Single changes to a nanobody designed against a TRAM domain

The target was the TRAM domain of tRNA-2-methylthio-N(6)-dimethylallyladenosine synthase from Cupriavidus taiwanensis.

Target sequence: QGMVGTVQRILVEGPARKDPTELHGRTENNRVVNFALPGVPQAGRDRLVGQLVDVSITQAFPHSLRGEIVV

Starting nanobody, numbered sequentially along the chain: EVQLVESGGGLVQPGGSLRLSCAASGFTFSSYPMSWVRQAPGKGLEWIGRIYPDGGTKYNPSLQSLVTISRDNSKNTLYLQMNSLRAEDTATYYCARGSKKYRSISYWGQGTTVTVSS

Folding the sequences together gives this model.
Amino acid sequence: QGMVGTVQRILVEGPARKDPTELHGRTENNRVVNFALPGVPQAGRDRLVGQLVDVSITQAFPHSLRGEIVV
Amino acid sequence: EVQLVESGGGLVQPGGSLRLSCAASGFTFSSYPMSWVRQAPGKGLEWIGRIYPDGGTKYNPSLQSLVTISRDNSKNTLYLQMNSLRAEDTATYYCARGSKKYRSISYWGQGTTVTVSS
Repeated sequence: QGMVGTVQRILVEGPARKDPTELHGRTENNRVVNFALPGVPQAGRDRLVGQLVDVSITQAFPHSLRGEIVV
Repeated sequence: EVQLVESGGGLVQPGGSLRLSCAASGFTFSSYPMSWVRQAPGKGLEWIGRIYPDGGTKYNPSLQSLVTISRDNSKNTLYLQMNSLRAEDTATYYCARGSKKYRSISYWGQGTTVTVSS
């Protein structure tokens, strides 16, 4: 809850487990962050794996966070 | 539903210019910050710039001499003017709607491809 509205840098690891059209990554303190790129084709999403990206946190859950990419 | 549709991509020679357009629908276009983002083959996302509802702009400093972003709120259209194009500018160019609350991208278009080649 306290992380909502913050920007977190994450290492993108791959498709999200529950929705393979989304991506997930982890913060330095190992929190899982899920995010989507609505409209971007799979090839564009795949190129982000292994990249560091900034994500604005929009929701917090017990075991994960959700956010939107910040460029 | 929010839709963003880019157009104007294609093949252009080095040194050339190109204007991309983005037709927006499904939301109050004039109320949102809008961005252009590109992705070169094999690369991550590169932010080009942003334009705010009042017309103010902010650019990626490495690109600001080459690009101009504008908007026509009466036509729900976002524009990207690119000049002095080089092979490294080859990419898929995305139109993107910013979030009002967070400094983030909430919706993306499918992109238009620009190829700069002699």

All structures and binding effects described here were predicted by computation, and none was measured.

The first variant carried I105L, in the binder's CDR3 loop, and its complex with the target was predicted to be about as stable as that of the starting design. Both isoleucine and leucine rested against target V71 and made a main-chain hydrogen bond with the backbone of target I69. The two hydrophobic isomers seemed interchangeable here, and the starting design remained the running best.

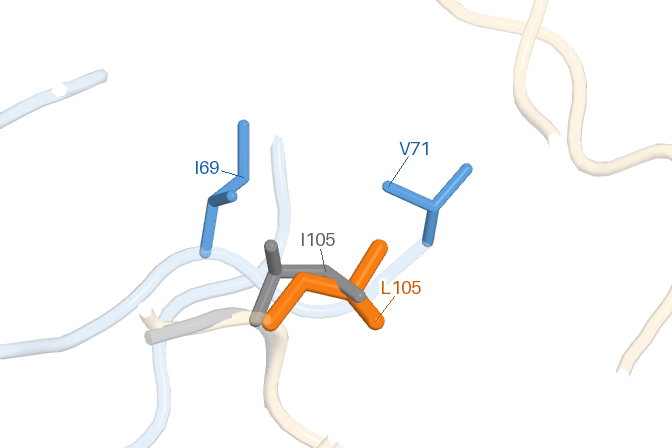
The I105L change beside target I69 and V71, with the old side chain in gray, the new one in orange and target residues in blue. Throughout, dashed lines are the polar contacts of just the one model drawn; only those that persist from model to model count as bonds in the text.

With K101A, also in CDR3, the binder appeared in the model to bind about as tightly, and the change was not kept. Neither residue made a steady contact with the target. Elsewhere, binder Q39, G42 and R103 gained hydrogen bonds, while binder Y102 and S104 lost their packing against target T58 and E68, respectively. These shifts may have offset one another.

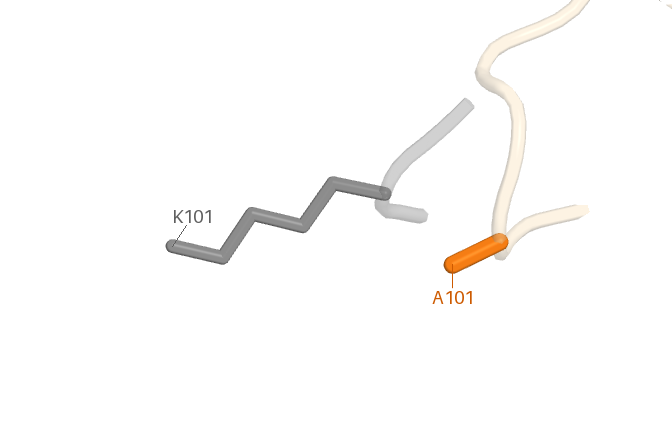
The K101A change, with the old binder superposed on the new pose and no target residue near enough to draw.

By the model's reckoning, the I105V variant was about as good a binder as the running best, which it did not replace. The smaller valine preserved the backbone hydrogen bond with target I69 and the contact with target V71. It also packed against I69, without evident benefit.

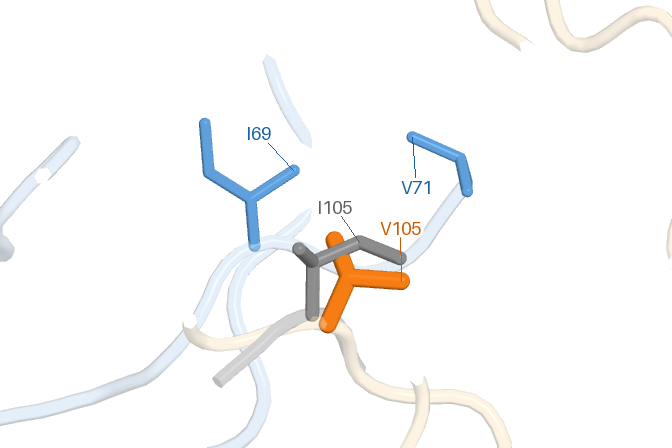
The I105V change beside target I69 and V71.

Following Y102P in CDR3, the complex was predicted to be more stable, and this variant became the running best. Tyrosine had lain against target G5 and T58, whereas proline had no steady contact, and binder S104 lost a hydrogen bond to target E68. However, new hydrogen bonds joined binder Q39 to the backbone of target R47, the backbone of binder G42 to target Q51, and the backbones of binder R103 and target V71. Proline restricts the main chain and may have favored a loop shape that seated the whole binder better.

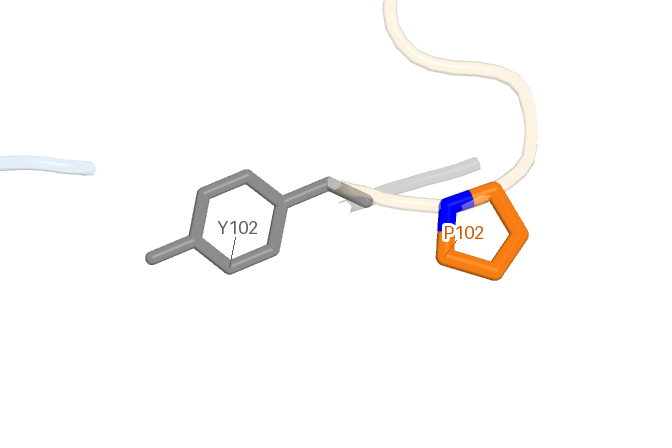
The Y102P change, with the old binder superposed on the new pose and no target residue near enough to draw.

With G98D, near the start of CDR3, the binder was predicted to bind more tightly, and the change was carried forward alongside Y102P. Neither residue touched the target consistently, so the contacts did not explain the gain. Replacing flexible glycine with aspartate could have steadied the base of the loop.

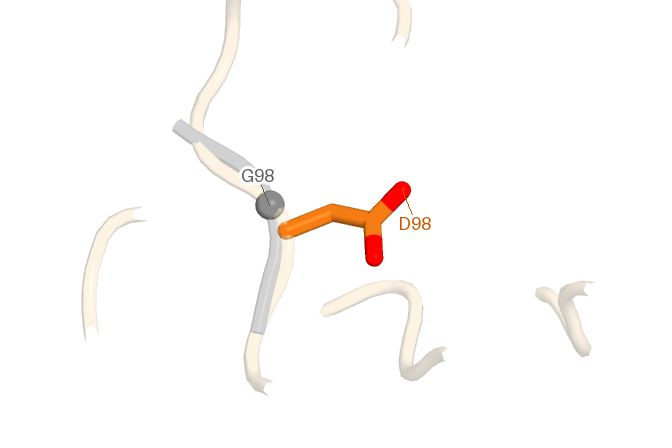
The G98D change, with no target residue close enough to be drawn.

The R103V variant, altered in CDR3, was by the model's reckoning a far weaker binder than the running best. Arginine had packed against target V71 and hydrogen-bonded to its backbone through both main chain and side chain. With valine, the binder could not be placed confidently on the target. A short, nonpolar side chain presumably lacked the reach and hydrogen-bond donors that suited this site.

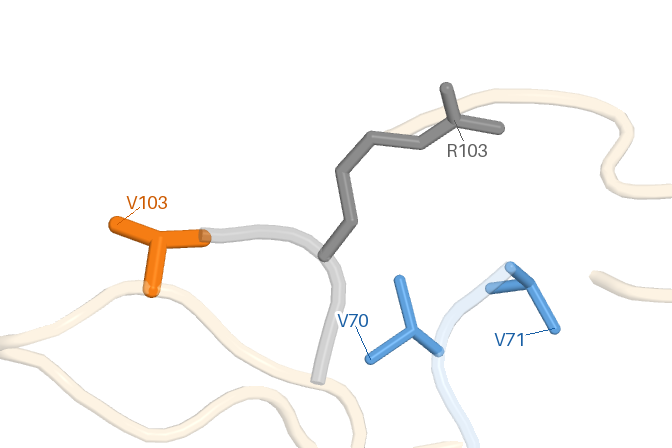
The R103V change near target V70 and V71, with the variant superposed on the earlier design's pose.

Following I105V, now made in the presence of Y102P and G98D, the modelled complex was less stable. Valine retained the backbone hydrogen bond with target I69 but lost isoleucine's contact with target V71. Since the same change had been neutral in the starting design, the altered loop may have needed the longer side chain to reach V71.

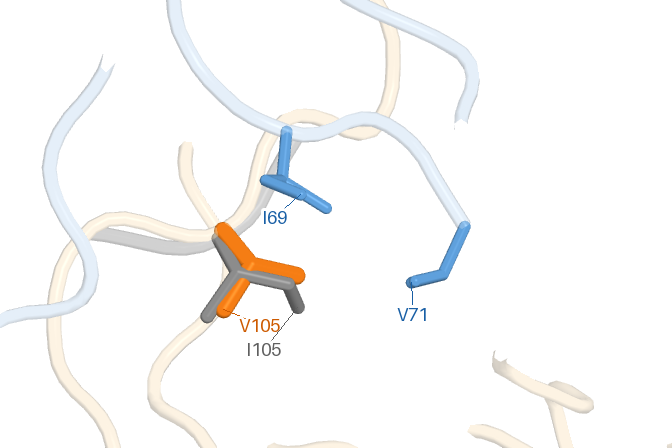
The I105V change, shown with target I69 and V71.

With S104G in CDR3, the binder appeared in the prediction to bind far less tightly. In the running best, serine was again hydrogen-bonded to target E68, whereas glycine only grazed target I69 and V70. The change removed a hydroxyl group and made the backbone more flexible, and either effect could have contributed.

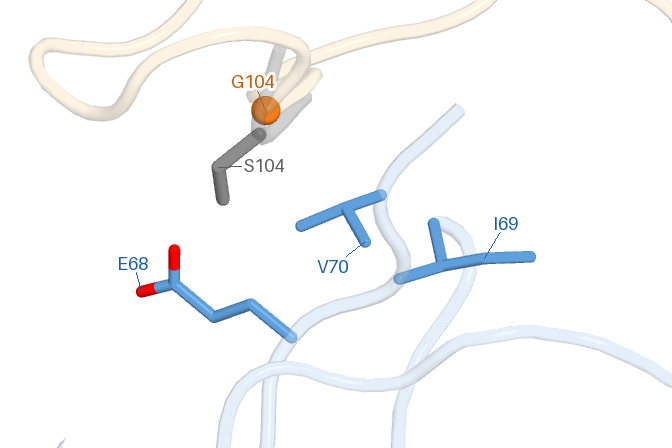
The S104G change beside target E68, I69 and V70.

The model rated the S99T variant, another CDR3 change, a much weaker binder than the running best. Serine had made only glancing contact with target E68, yet threonine left the binder without a reliable position on the target. Threonine keeps the hydroxyl but adds a methyl group next to the backbone, which suggested that the loop had little room to spare here.

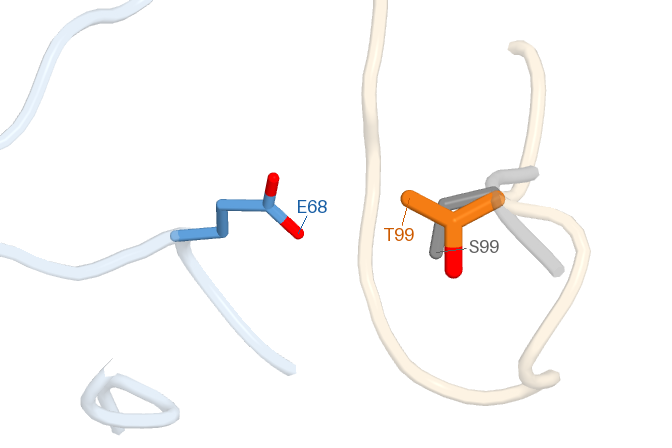
The S99T change beside target E68.

Following P102H, the computed complex was about equally stable, and proline was retained. Proline had brushed target V70, while histidine brushed target E68. Binder S104 and Y107 gained packing against target E68 and G39, respectively, but the bond between the backbones of binder R103 and target V71 was lost. Proline was thus apparently not the only workable residue at this position.

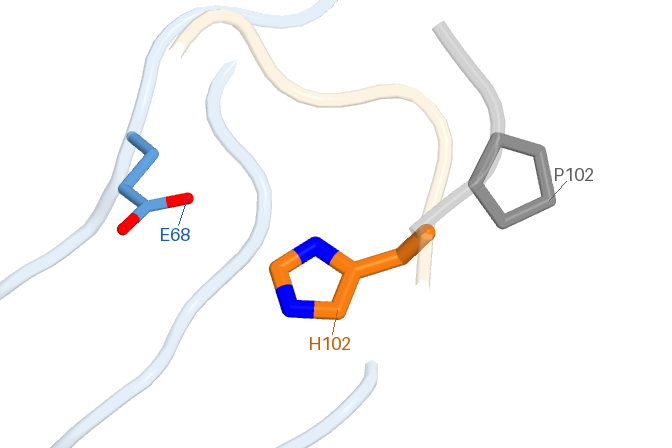
The P102H change beside target E68.

With R103I, the binder was expected to bind far less tightly. Arginine's packing and hydrogen bonds at target V71 gave way to a complex that could not be modelled with confidence. Isoleucine is larger than valine but likewise branched and nonpolar, so a little more hydrophobic bulk seemed no substitute for a long, positively charged side chain.

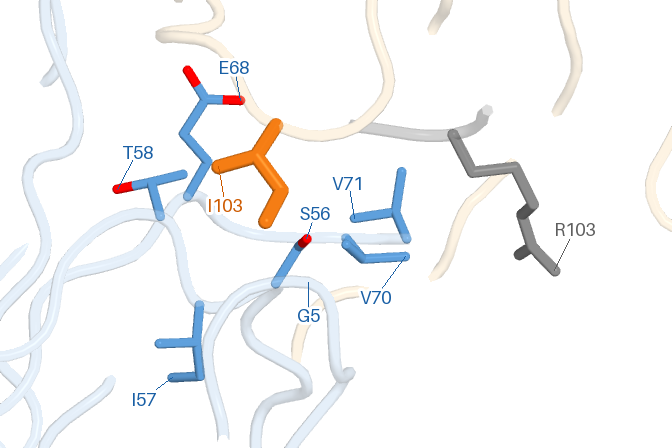
The R103I change near target residues including E68, V70 and V71, with the variant superposed on the earlier design's pose.

By the model's reckoning, the S99D variant was a far weaker binder than the running best. Serine had sat just within reach of target E68, and no dependable binding arrangement emerged with aspartate. Repulsion between the two carboxylates was plausible, although the similar result with uncharged threonine suggested that size also mattered.

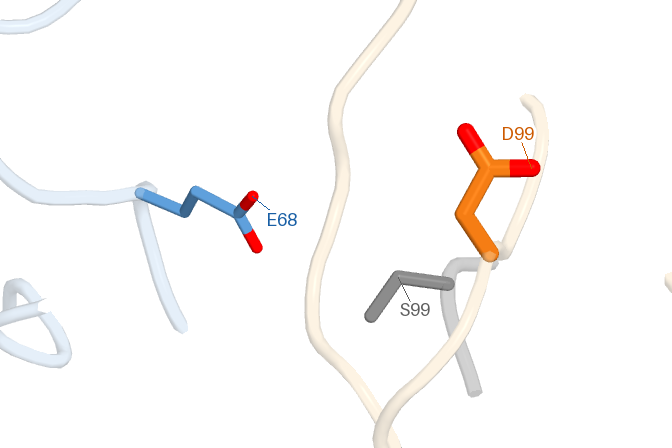
The S99D change beside target E68.

Following K101L, the complex was predicted to be less stable. Lysine had lightly touched target T58. Leucine made similarly faint contact with target S56, T58 and E68, and binder S99 gained a hydrogen bond to target E68. No lost contact accounted for the decline, though a hydrophobic side chain may have been poorly suited to this polar, acidic patch.

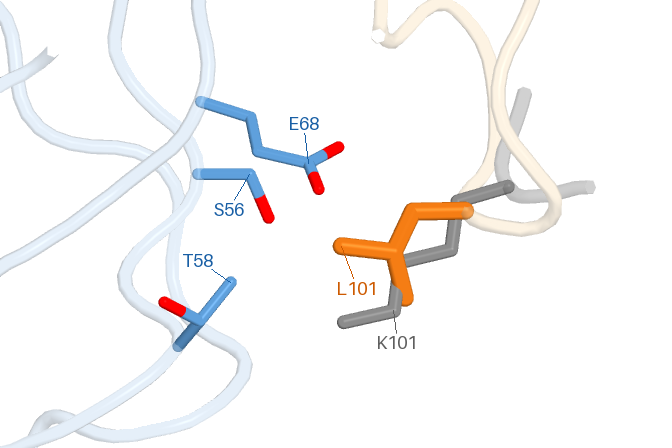
The K101L change beside target S56, T58 and E68.

With S104Y, the binder appeared in the model to bind much less tightly. Serine had donated a hydrogen bond to target E68, whereas the tyrosine variant had no well-defined placement. Tyrosine also bears a hydroxyl, but at the far end of an aromatic ring that was probably too large for the site.

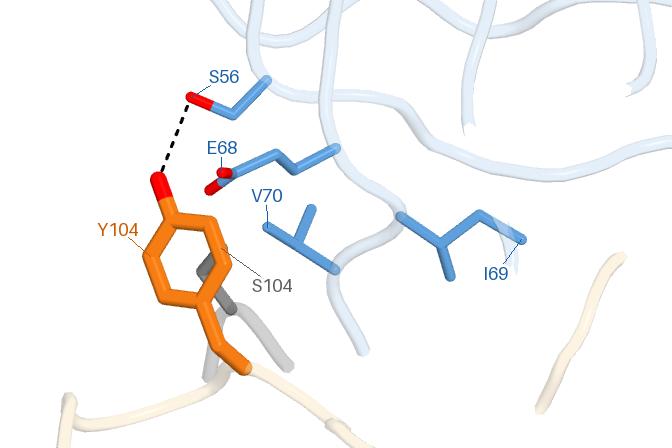
The S104Y change beside target S56, E68, I69 and V70.

The G56S variant, altered in the binder's CDR2 loop, was computed to be a stronger binder than the running best, and the change joined Y102P and G98D. Neither glycine nor serine had a lasting contact with the target, leaving the gain unexplained at the interface. An indirect effect on the conformation of CDR2 was one possibility.

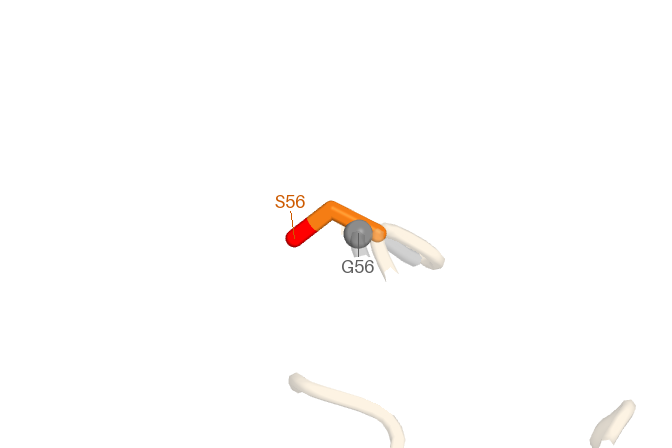
The binder's G56S change, with no target residue close enough to be drawn.

Following K100P in CDR3, the predicted complex was far less stable. Neither residue engaged the target steadily, so the cause probably lay in the loop itself. Proline limits backbone angles and removes an amide hydrogen, and the constraint that suited position 102 may have distorted the loop at position 100.

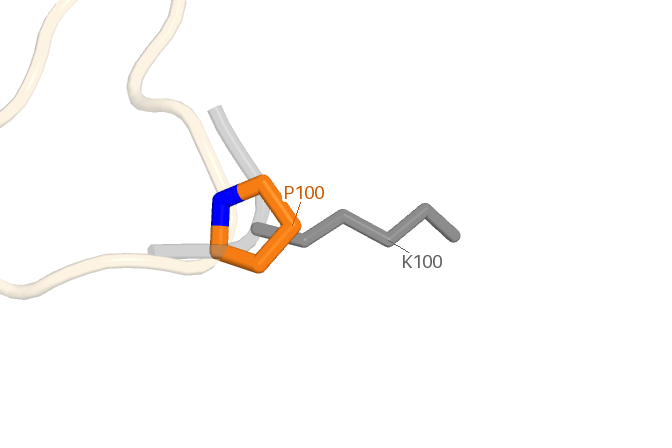
The K100P change, with no target residue close enough to be drawn.

With R103Y, the binder was predicted to bind far less tightly. Where arginine had held target V71 through packing and hydrogen bonds, tyrosine yielded no trustworthy model of the complex. A large side chain with a hydroxyl thus fared as poorly as valine and isoleucine, which pointed to arginine's charge or flexible reach as the missing property.

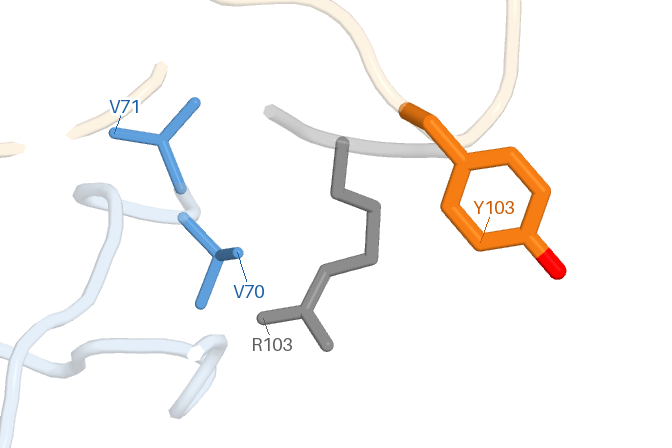
The R103Y change near target V70 and V71, with the variant superposed on the earlier design's pose.

By the model's reckoning, the S104N variant was a much weaker binder than the running best. Serine at this stage only skimmed target E68, I69 and V70, whereas asparagine formed a hydrogen bond to E68. That bond was evidently not sufficient. Taken with the glycine and tyrosine variants, the result suggested that serine mattered by fitting a small space while supporting the shape of the loop.

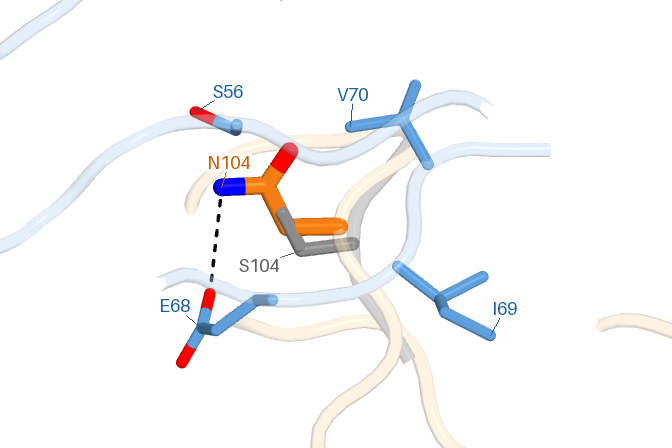
The S104N change beside target S56, E68, I69 and V70.

Following S99G, the modelled complex was more stable, and the change was kept. Serine's faint contact with target E68 disappeared, but binder R103 gained a salt bridge with target D54. Binder L45 shifted its packing from target I69 to V71, and binder I105 lost its backbone hydrogen bond with target I69. Removing the side chain may have let the loop settle differently, consistent with the poor results for the larger threonine and aspartate.

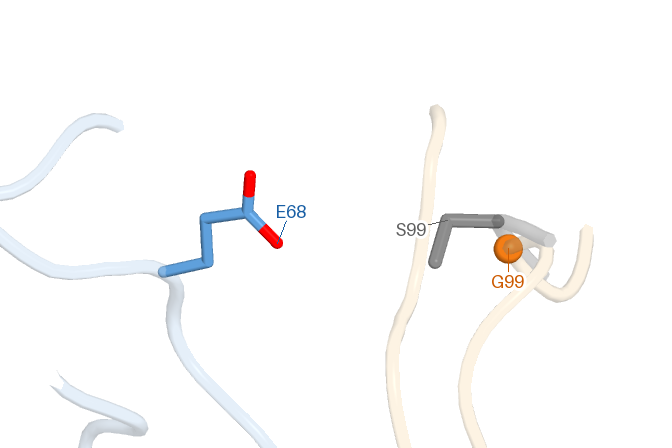
The S99G change beside target E68.

This variant, combining G56S, G98D, S99G and Y102P, was the best overall and was predicted to bind far more strongly than the starting design, with a confidently modelled interface.

Final sequence: EVQLVESGGGLVQPGGSLRLSCAASGFTFSSYPMSWVRQAPGKGLEWIGRIYPDGSTKYNPSLQSLVTISRDNSKNTLYLQMNSLRAEDTATYYCARDGKKPRSISYWGQGTTVTVSS

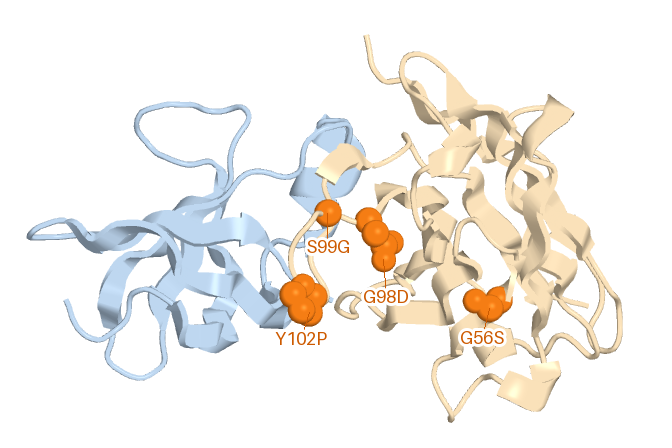
The final complex, with the target in pale blue, the binder in pale orange and the side chains that differ from the start as orange spheres.

The predictions favored a binder that surrounded target V71 with hydrophobic side chains, supplied by framework V37, L45 and W47 and by I105 of CDR3, with L45 also reaching target L48. Aromatic residues covered the target loop from L37 to V40: binder W108 lay against L37, P38 and V40 and shared a backbone hydrogen bond with P38, binder Y107 met P38 and G39, and binder Y94 met V40. Next to them, binder Q110 rested on target P41. Hydrogen bonds ran from binder Q39 and Y94 to target R47, and from the backbones of binder G42 and G44 to target Q51. The framework positions and Y107 were never varied, so their importance was inferred from the structure alone.

Within CDR3, the predictions favored arginine at 103, which packed against target V70 and V71, bonded to the V71 backbone and paired with target D54. They also favored a small serine at 104, a hydrophobic residue long enough to reach target V71 at 105, and glycine at 99. Proline or histidine served at 102, and aspartate at 98 and serine at CDR2 position 56 were preferred to glycine. The changes to avoid were branched hydrophobic or aromatic residues at 103, glycine or larger side chains at 104, added bulk at 99, proline at 100 and leucine at 101. None of the retained changes introduced a residue in steady contact with the target, so the predicted gains probably came from better positioning of binding residues that were already present.